# Mutating a nanobody against the Killer protein

The target is the Killer protein from Enterobacteriaceae: MIMNFRHKGLRDLFLLGKTSGVIPTQVKRLRHRLAVIDAACCLADIDMPGYRLHPLSGDRDGIWAISVSGNWRITFEFVNGDAYILDYEDYH

The starting binder is a nanobody (VHH): QVQLVESGGGLVQAGGSLRLSCAASGFTSSIKTMAWFRRAPGKEREFVAAILVKSDYTFYTDSVKGRFTISRDHAKNTVSLQMNSLRPEDTAVYYCAALNTLPVMDENVDYWGQGTRVTVSA

Predicted starting complex, target first:
Amino acid sequence: MIMNFRHKGLRDLFLLGKTSGVIPTQVKRLRHRLAVIDAACCLADIDMPGYRLHPLSGDRDGIWAISVSGNWRITFEFVNGDAYILDYEDYH
Amino acid sequence: QVQLVESGGGLVQAGGSLRLSCAASGFTSSIKTMAWFRRAPGKEREFVAAILVKSDYTFYTDSVKGRFTISRDHAKNTVSLQMNSLRPEDTAVYYCAALNTLPVMDENVDYWGQGTRVTVSA
């Protein structure tokens, strides 16, 4: 279950259905990925084709990432079926 | 059957406070979100505040942020809306809502209360 967000646009999309805080062409992909994360009981449930689920390292140890489009990622912490601090990032 | 019963509505002067309460009964284990909506005269019903049942995460429409506080009593399965610094624009029928899913939108509400009227006089 998704517990909280860092990214306001992602939060507003998931909680309120508002699209103004995200890139319009990514809305459908974001909704589907958020639904998968919310429904997940374990990390394996998030390991979907094309998501490229992977852990981050170094200063970001304990954070997971999935691909959305291009260099854009959803990042989150995942503990006992719950997801925390969801963020939406462009990796350059 | 899930039943939602609101209370605490009434007449109050601008700048005043009211506390709304919503008692939930019946099947509550599937409910993920409790929310308050309101309908002002001549307007569509709009989102006011919500709380996620599992995490107690709260979120608000921009016009009430900092003035309204949603809270739960876990033991009683009640949801409250503390409304401070009330304005005439807050005059509406306030509805308790329960949702099995997200997002919190009128069309996604699974259970509605009967509504309680709040009137804020100048």
């Amino acid at each position: 279950m998704i517990m909280n967000f860092r990214h306001k646009g992602l939060r507003d999309l998931f909680l309120l259905g508002k699209t103004s805080g995200v890139i319009p062409t990514q809305v459908k992909r974001l909704r589907h990925r958020l639904a998968v994360i919310d429904a997940a009981c374990c990390l394996a449930d998030i390991d979907m084709p094309g998501y490229r689920l992977h852990p981050l390292s170094g200063d970001r140890d304990g954070i997971w990432a999935i691909s959305v489009s291009g260099n854009w990622r959803i990042t989150f912490e995942f503990v006992n079926g719950d997801a925390y601090i969801l963020d939406y990032e462009d990796y350059h | 059957q899930v039943q939602l019963v609101e209370s605490g509505g009434g007449l109050v002067q601008a700048g005043g406070s009211l506390r709304l309460s919503c008692a939930a009964s019946g099947f509550t284990s599937s409910i993920k979100t409790m929310a308050w909506f309101r309908r002002a005269p001549g307007k569509e019903r709009e989102f006011v505040a919500a709380i996620l049942v599992k995490s107690d995460y709260t979120f608000y429409t921009d016009s009430v942020k900092g003035r309204f506080t949603i809270s739960r009593d876990h033991a009683k399965n009640t949801v409250s809306l503390q409304m401070n610094s009330l304005r005439p624009e807050d005059t509406a029928v306030y509805y308790c809502a329960a949702l099995n899913t997200l997002p919190v939108m009128d069309e996604n509400v699974d259970y509605w209360g009967q509504g309680t009227r709040v009137t804020v006089s100048a």

Residues are numbered sequentially along each chain, without an antibody numbering scheme. Every structure here is a model, and every effect on binding comes from calculation rather than experiment.

On the target, the site combines a helical stretch bearing R11, F14, L15 and L16, the following loop residue G17, the N-terminal methionines M1 and M3, and two acids, D38 and D82. The starting nanobody surrounds the two leucines with CDR2, CDR3 and framework residue F47. Its CDR2 also reaches the methionines and D82, while CDR1 meets D38.

## 1. D106E

The CDR3 mutation D106E is predicted to leave binding essentially unchanged. Neither aspartate nor glutamate makes a lasting contact with the target, so the extra methylene probably has nothing to act on. The starting design remains the running best.

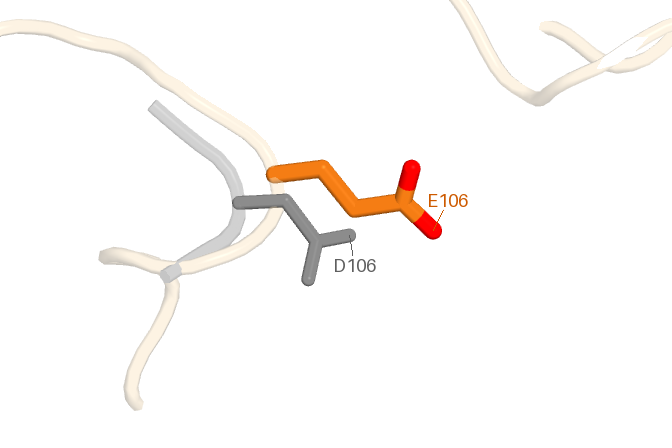
D106E, with the old side chain gray and the new one orange; target residues, blue in close-ups, are too distant to appear. These views use one predicted model apiece and draw its polar contacts as dashes; a bond that most other predictions lack is treated as absent in the text.

## 2. K54W, F59Y and L102V

Combining K54W and F59Y in CDR2 with L102V in CDR3 is predicted to impair binding severely, and the variant is dropped. In the running best, K54 lies against target M1 and M3 and pairs with D82, F59 covers target L15 and L16, and L102 touches target F14 and L15.

The variant cannot be placed reliably, so its contacts are unknown. Adding a hydroxyl beside the leucines or shortening residue 102 could spoil hydrophobic packing, but the effects are not separated.

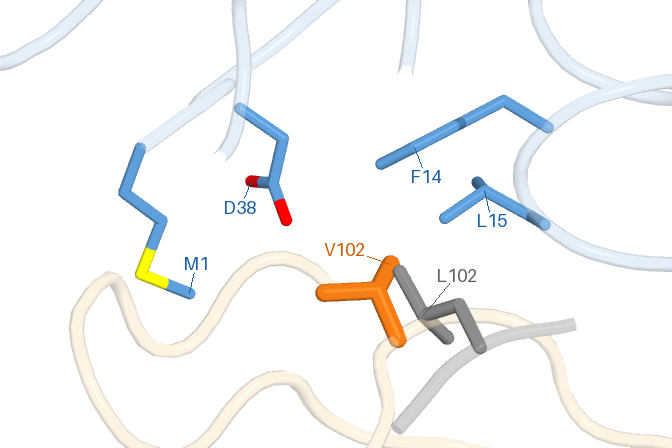
L102V, with the variant laid onto the earlier design's pose, beside target M1, F14, L15 and D38.

## 3. S55W, Y57F and M105H

Together, S55W and Y57F in CDR2 and M105H in CDR3 are predicted to impair binding. Beforehand, S55 sits against target M3, Y57 rests on target R11 and L15, and M105 grazes target L16 and G17. No dependable pose emerges afterwards. Crowding by the much larger tryptophan is one possibility, though any of the three could be responsible. None is kept.

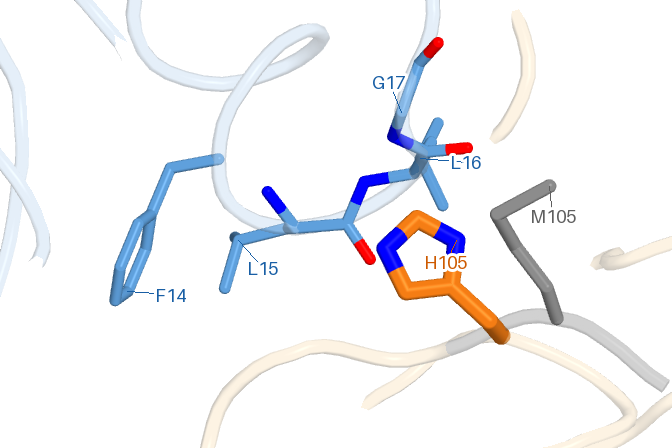
M105H beside target F14, L15, L16 and G17.

## 4. P103G

On its own, P103G in CDR3 is predicted to impair binding, so proline stays. Its ring fits against target L15, L16 and G17, whereas the glycine variant's placement is uncertain. Glycine removes both a nonpolar surface and a restraint on the backbone, and either loss could matter.

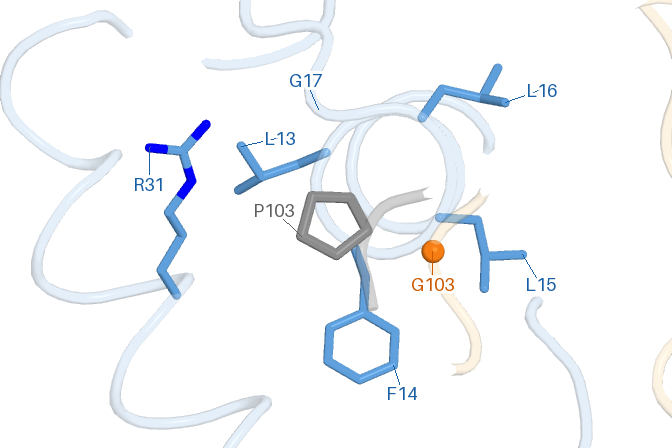
P103G with target residues L13 through G17 and R31.

## 5. K54W

Taken alone, K54W has no appreciable effect on predicted binding and is not carried forward. Tryptophan preserves the CDR2 contact with target M1 and M3 but gives up the salt bridge to D82. Either that bridge contributes little or the ring compensates for it. This suggests that the loss in variant 2 involves F59Y or L102V.

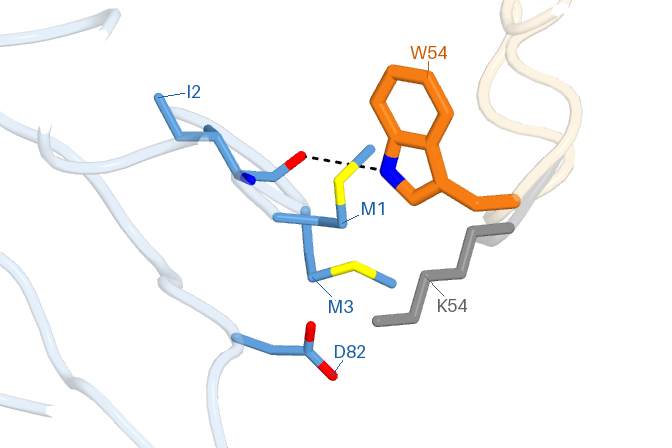
K54W near target M1, I2, M3 and D82.

## 6. Y57R

The CDR2 mutation Y57R is predicted to impair binding. Tyrosine lies across target R11 and L15, while the arginine variant has no trustworthy pose. Plausibly, the mutation takes an aromatic face away from the leucine and brings a positive charge towards another. Tyrosine is retained.

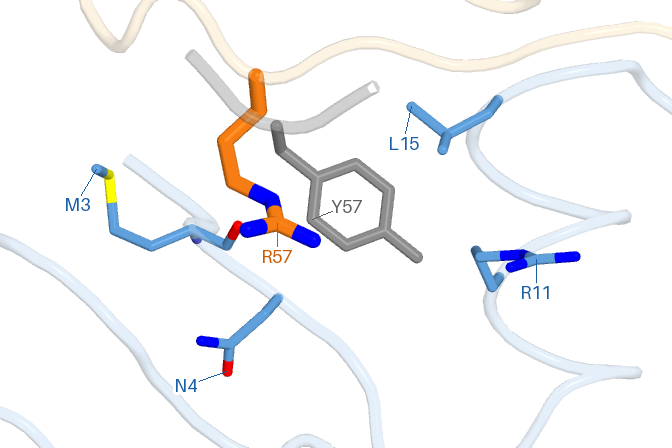
Y57R with target M3, N4, R11 and L15.

## 7. K32R, T33A and M105L

K32R and T33A in CDR1, together with M105L in CDR3, are predicted to improve binding greatly. This variant becomes the running best.

R32 keeps the salt bridge to target D38 and adds packing against target M1, which suits arginine's longer reach and flat guanidinium group. Residue 33 has no persistent target contact before or after, and L105 only brushes target L16. Elsewhere, binder S55 gains a hydrogen bond to the backbone of target M3. The clearest contact change among the mutated residues is at 32, but this comparison cannot divide the credit.

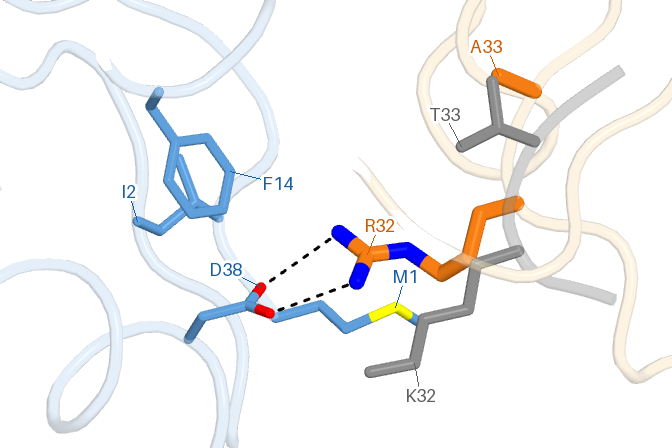
K32R and T33A with target M1, I2, F14 and D38.

## 8. R32Y

Against the new running best, R32Y is predicted to impair binding and is set aside. Tyrosine still touches target M1, but offers D38 a hydrogen bond in place of a salt bridge. CDR2 is affected too: K54 loses its contacts with target M3 and D82, and S55 loses its hydrogen bond to M3. The charge pair may therefore help seat this whole side of the nanobody.

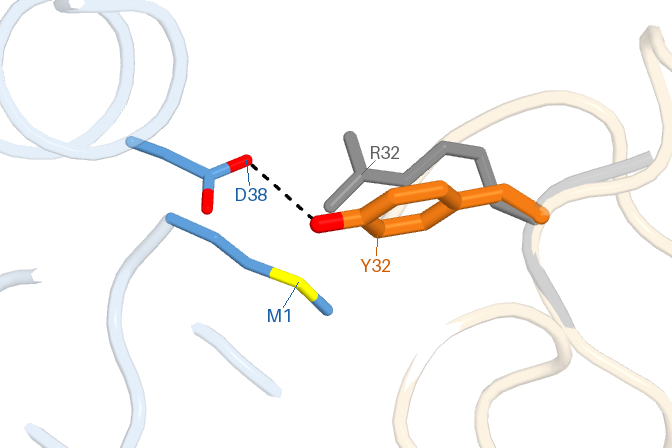
R32Y, with the old binder laid onto the new pose, beside target M1 and D38.

## 9. F59I

In CDR2, F59I is predicted to improve binding, and it joins the running best. Isoleucine maintains phenylalanine's contacts with target L15 and L16 and also reaches target R11. A smaller, branched side chain apparently fits this helical surface better than a broad ring.

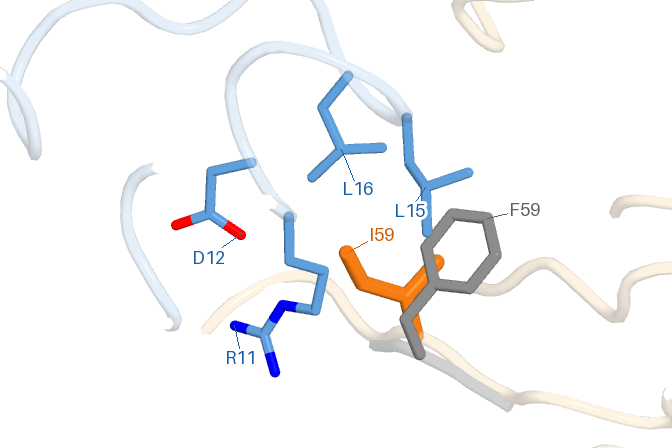
F59I against target R11, D12, L15 and L16.

## 10. K54E, I59V and P103G

The combination of K54E and I59V in CDR2 with P103G in CDR3 is predicted to impair binding sharply, and is discarded. E54 still lies against target M1 and M3, but the salt bridge to D82 is gone and the two now carry the same charge. V59 touches the same residues as isoleucine. G103 trades proline's packing for backbone hydrogen bonds with target F14 and L15, and binder D62 gains a salt bridge to target K8.

The new polar contacts evidently do not make up for what is lost. Variant 4 makes P103G a suspect, though the other mutations may contribute.

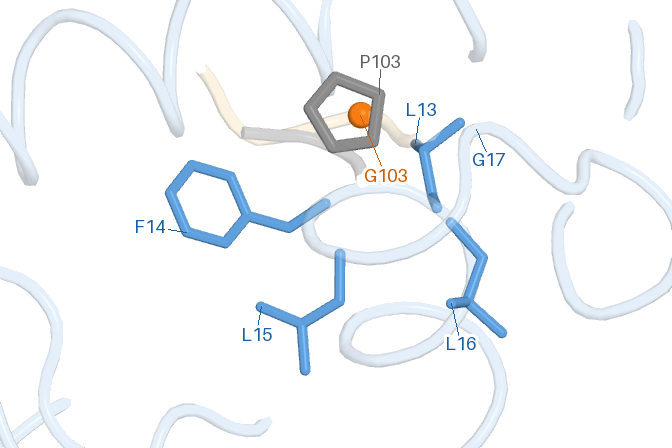
P103G alongside target residues L13 through G17.

## 11. S55K, P103K and L105I

Predicted binding is heavily impaired by S55K in CDR2 with P103K and L105I in CDR3. In the running best, S55 nestles against target M3 and hydrogen-bonds to its backbone, P103 covers target L15 through G17, and L105 skims target L16.

The variant's position on the target is unresolved. Long, charged lysines seem poor substitutes for two compact residues on mostly nonpolar surfaces, but no single mutation can be blamed. The running best stands.

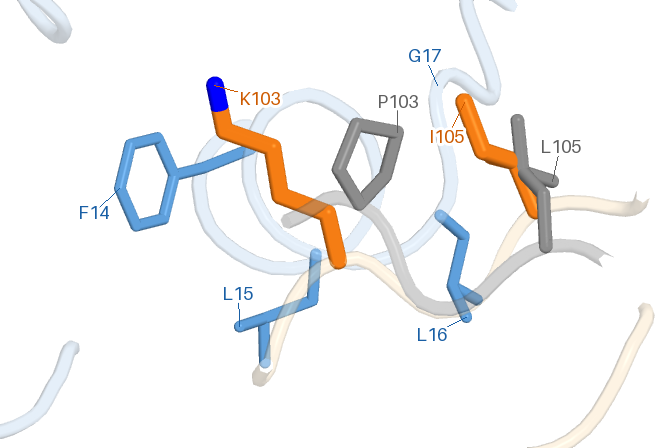
P103K and L105I near target F14, L15, L16 and G17.

## 12. K54R

With K54R, predicted binding stays about the same, and lysine is kept. Arginine reproduces both the packing against target M1 and M3 and the salt bridge to D82. Together with K54W, this suggests that the position accepts several large side chains able to lie against the methionines.

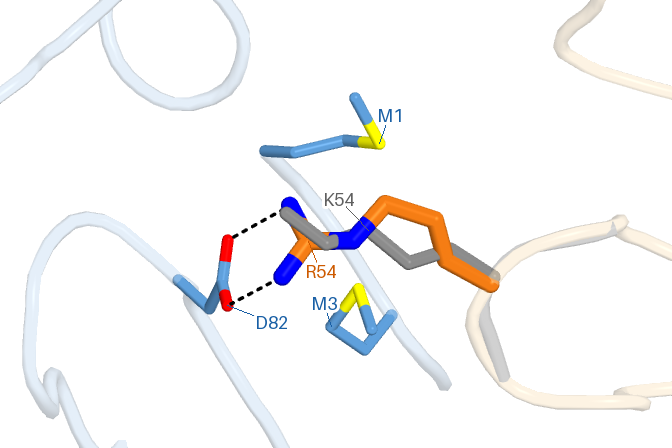
K54R beside target M1, M3 and D82.

## 13. L52N

The single CDR2 mutation L52N is predicted to impair binding strongly. L52 contacts target L15, and with asparagine the complex can no longer be modelled with confidence. The two side chains are similar in size, so the likely cause is a polar amide where a hydrophobic contact used to be. Leucine stays.

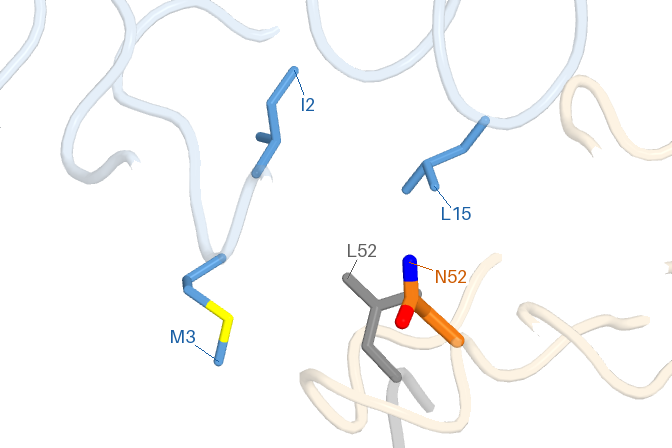
L52N with target I2, M3 and L15.

## 14. R32V

Back in CDR1, R32V is predicted to impair binding by a wide margin and is not adopted. Valine keeps a contact with target M1 but offers nothing to D38. Since tyrosine retains a hydrogen bond there and costs less, albeit in an earlier background, engaging the acid appears important.

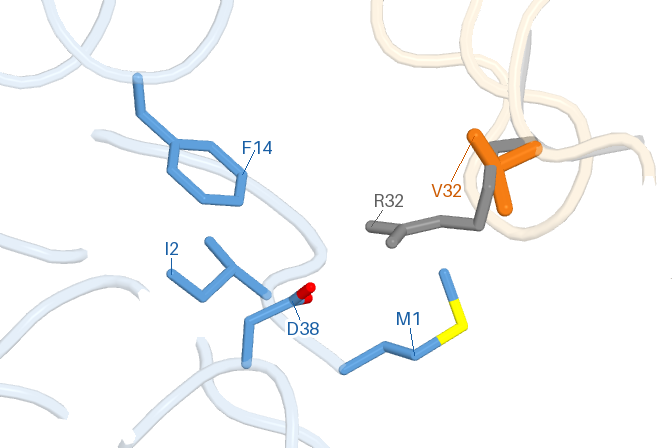
R32V near target M1, I2, F14 and D38.

## 15. R32K

The reversion R32K is predicted to impair binding, so arginine remains. Lysine forms the salt bridge to target D38 but loses the packing against M1. This isolates one mutation from variant 7 and supports the idea that arginine helps by making both contacts at once. It does not establish what T33A or M105L contributes.

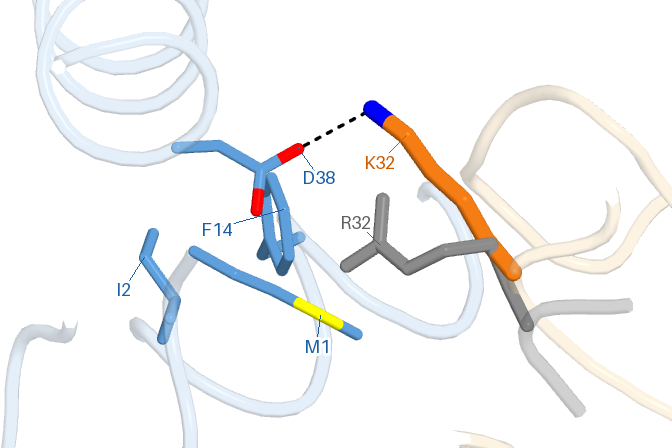
R32K with target M1, I2, F14 and D38.

## 16. T58P

T58P in CDR2 is predicted to improve binding and is carried forward. Neither threonine nor proline holds a steady contact with the target, so direct contacts do not explain the gain. Proline might stiffen the backbone between binder Y57 and I59, which both touch the target helix, but that is conjecture.

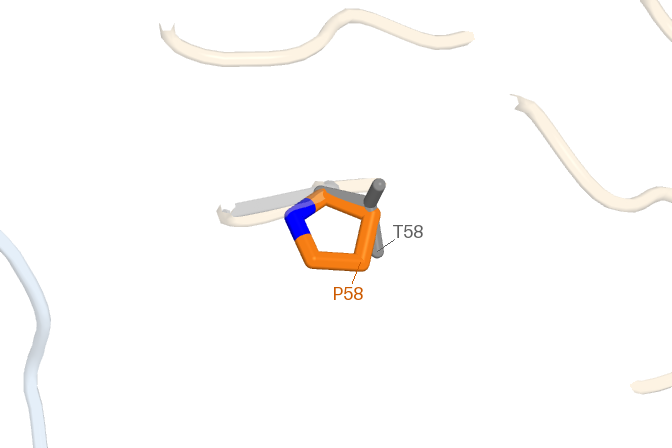
T58P, with no target residue near enough to be drawn.

## The final design

The best design overall is variant 16: QVQLVESGGGLVQAGGSLRLSCAASGFTSSIRAMAWFRRAPGKEREFVAAILVKSDYPIYTDSVKGRFTISRDHAKNTVSLQMNSLRPEDTAVYYCAALNTLPVLDENVDYWGQGTRVTVSA

It carries K32R, T33A, T58P, F59I and M105L, and is predicted to bind far better than the starting nanobody. In its confidently modelled interface, Y57 touches target N4 and F5 as well as R11 and L15. K54 still rests on the target methionines, though without the D82 salt bridge. Binder K65 lies close to target K8 and R11, a possible source of repulsion that no variant tests.

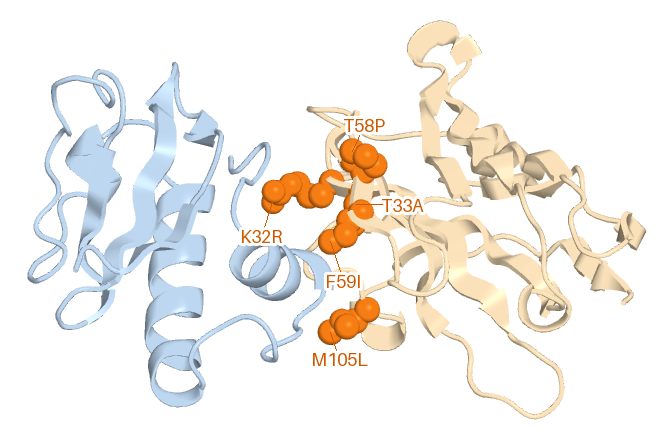
The whole final complex, with the target pale blue, the binder pale orange and the side chains that differ from the start as orange spheres.

## What this target wants from a binder

The predictions favor a close, largely hydrophobic fit around target L15 and L16. On the binder, that means leucine at 52, tyrosine at 57, isoleucine in preference to phenylalanine at 59, and proline at 103. Binder F47, L102 and a backbone hydrogen bond from V104 to target L15 complete this patch, though none is tested alone. Proline is also favored at 58, without directly engaging the target.

On the other side of the site, the predictions favor arginine at binder position 32, where it meets both target D38 and M1. Position 54 tolerates lysine, arginine or tryptophan against the target methionines. Serine at 55 supplies a hydrogen bond to the target backbone, although its replacements are tested only in combinations.

The changes to avoid, on these predictions, are asparagine at 52, arginine at 57, removal of the proline at 103, and any residue at 32 that gives up either the salt bridge or the methionine contact.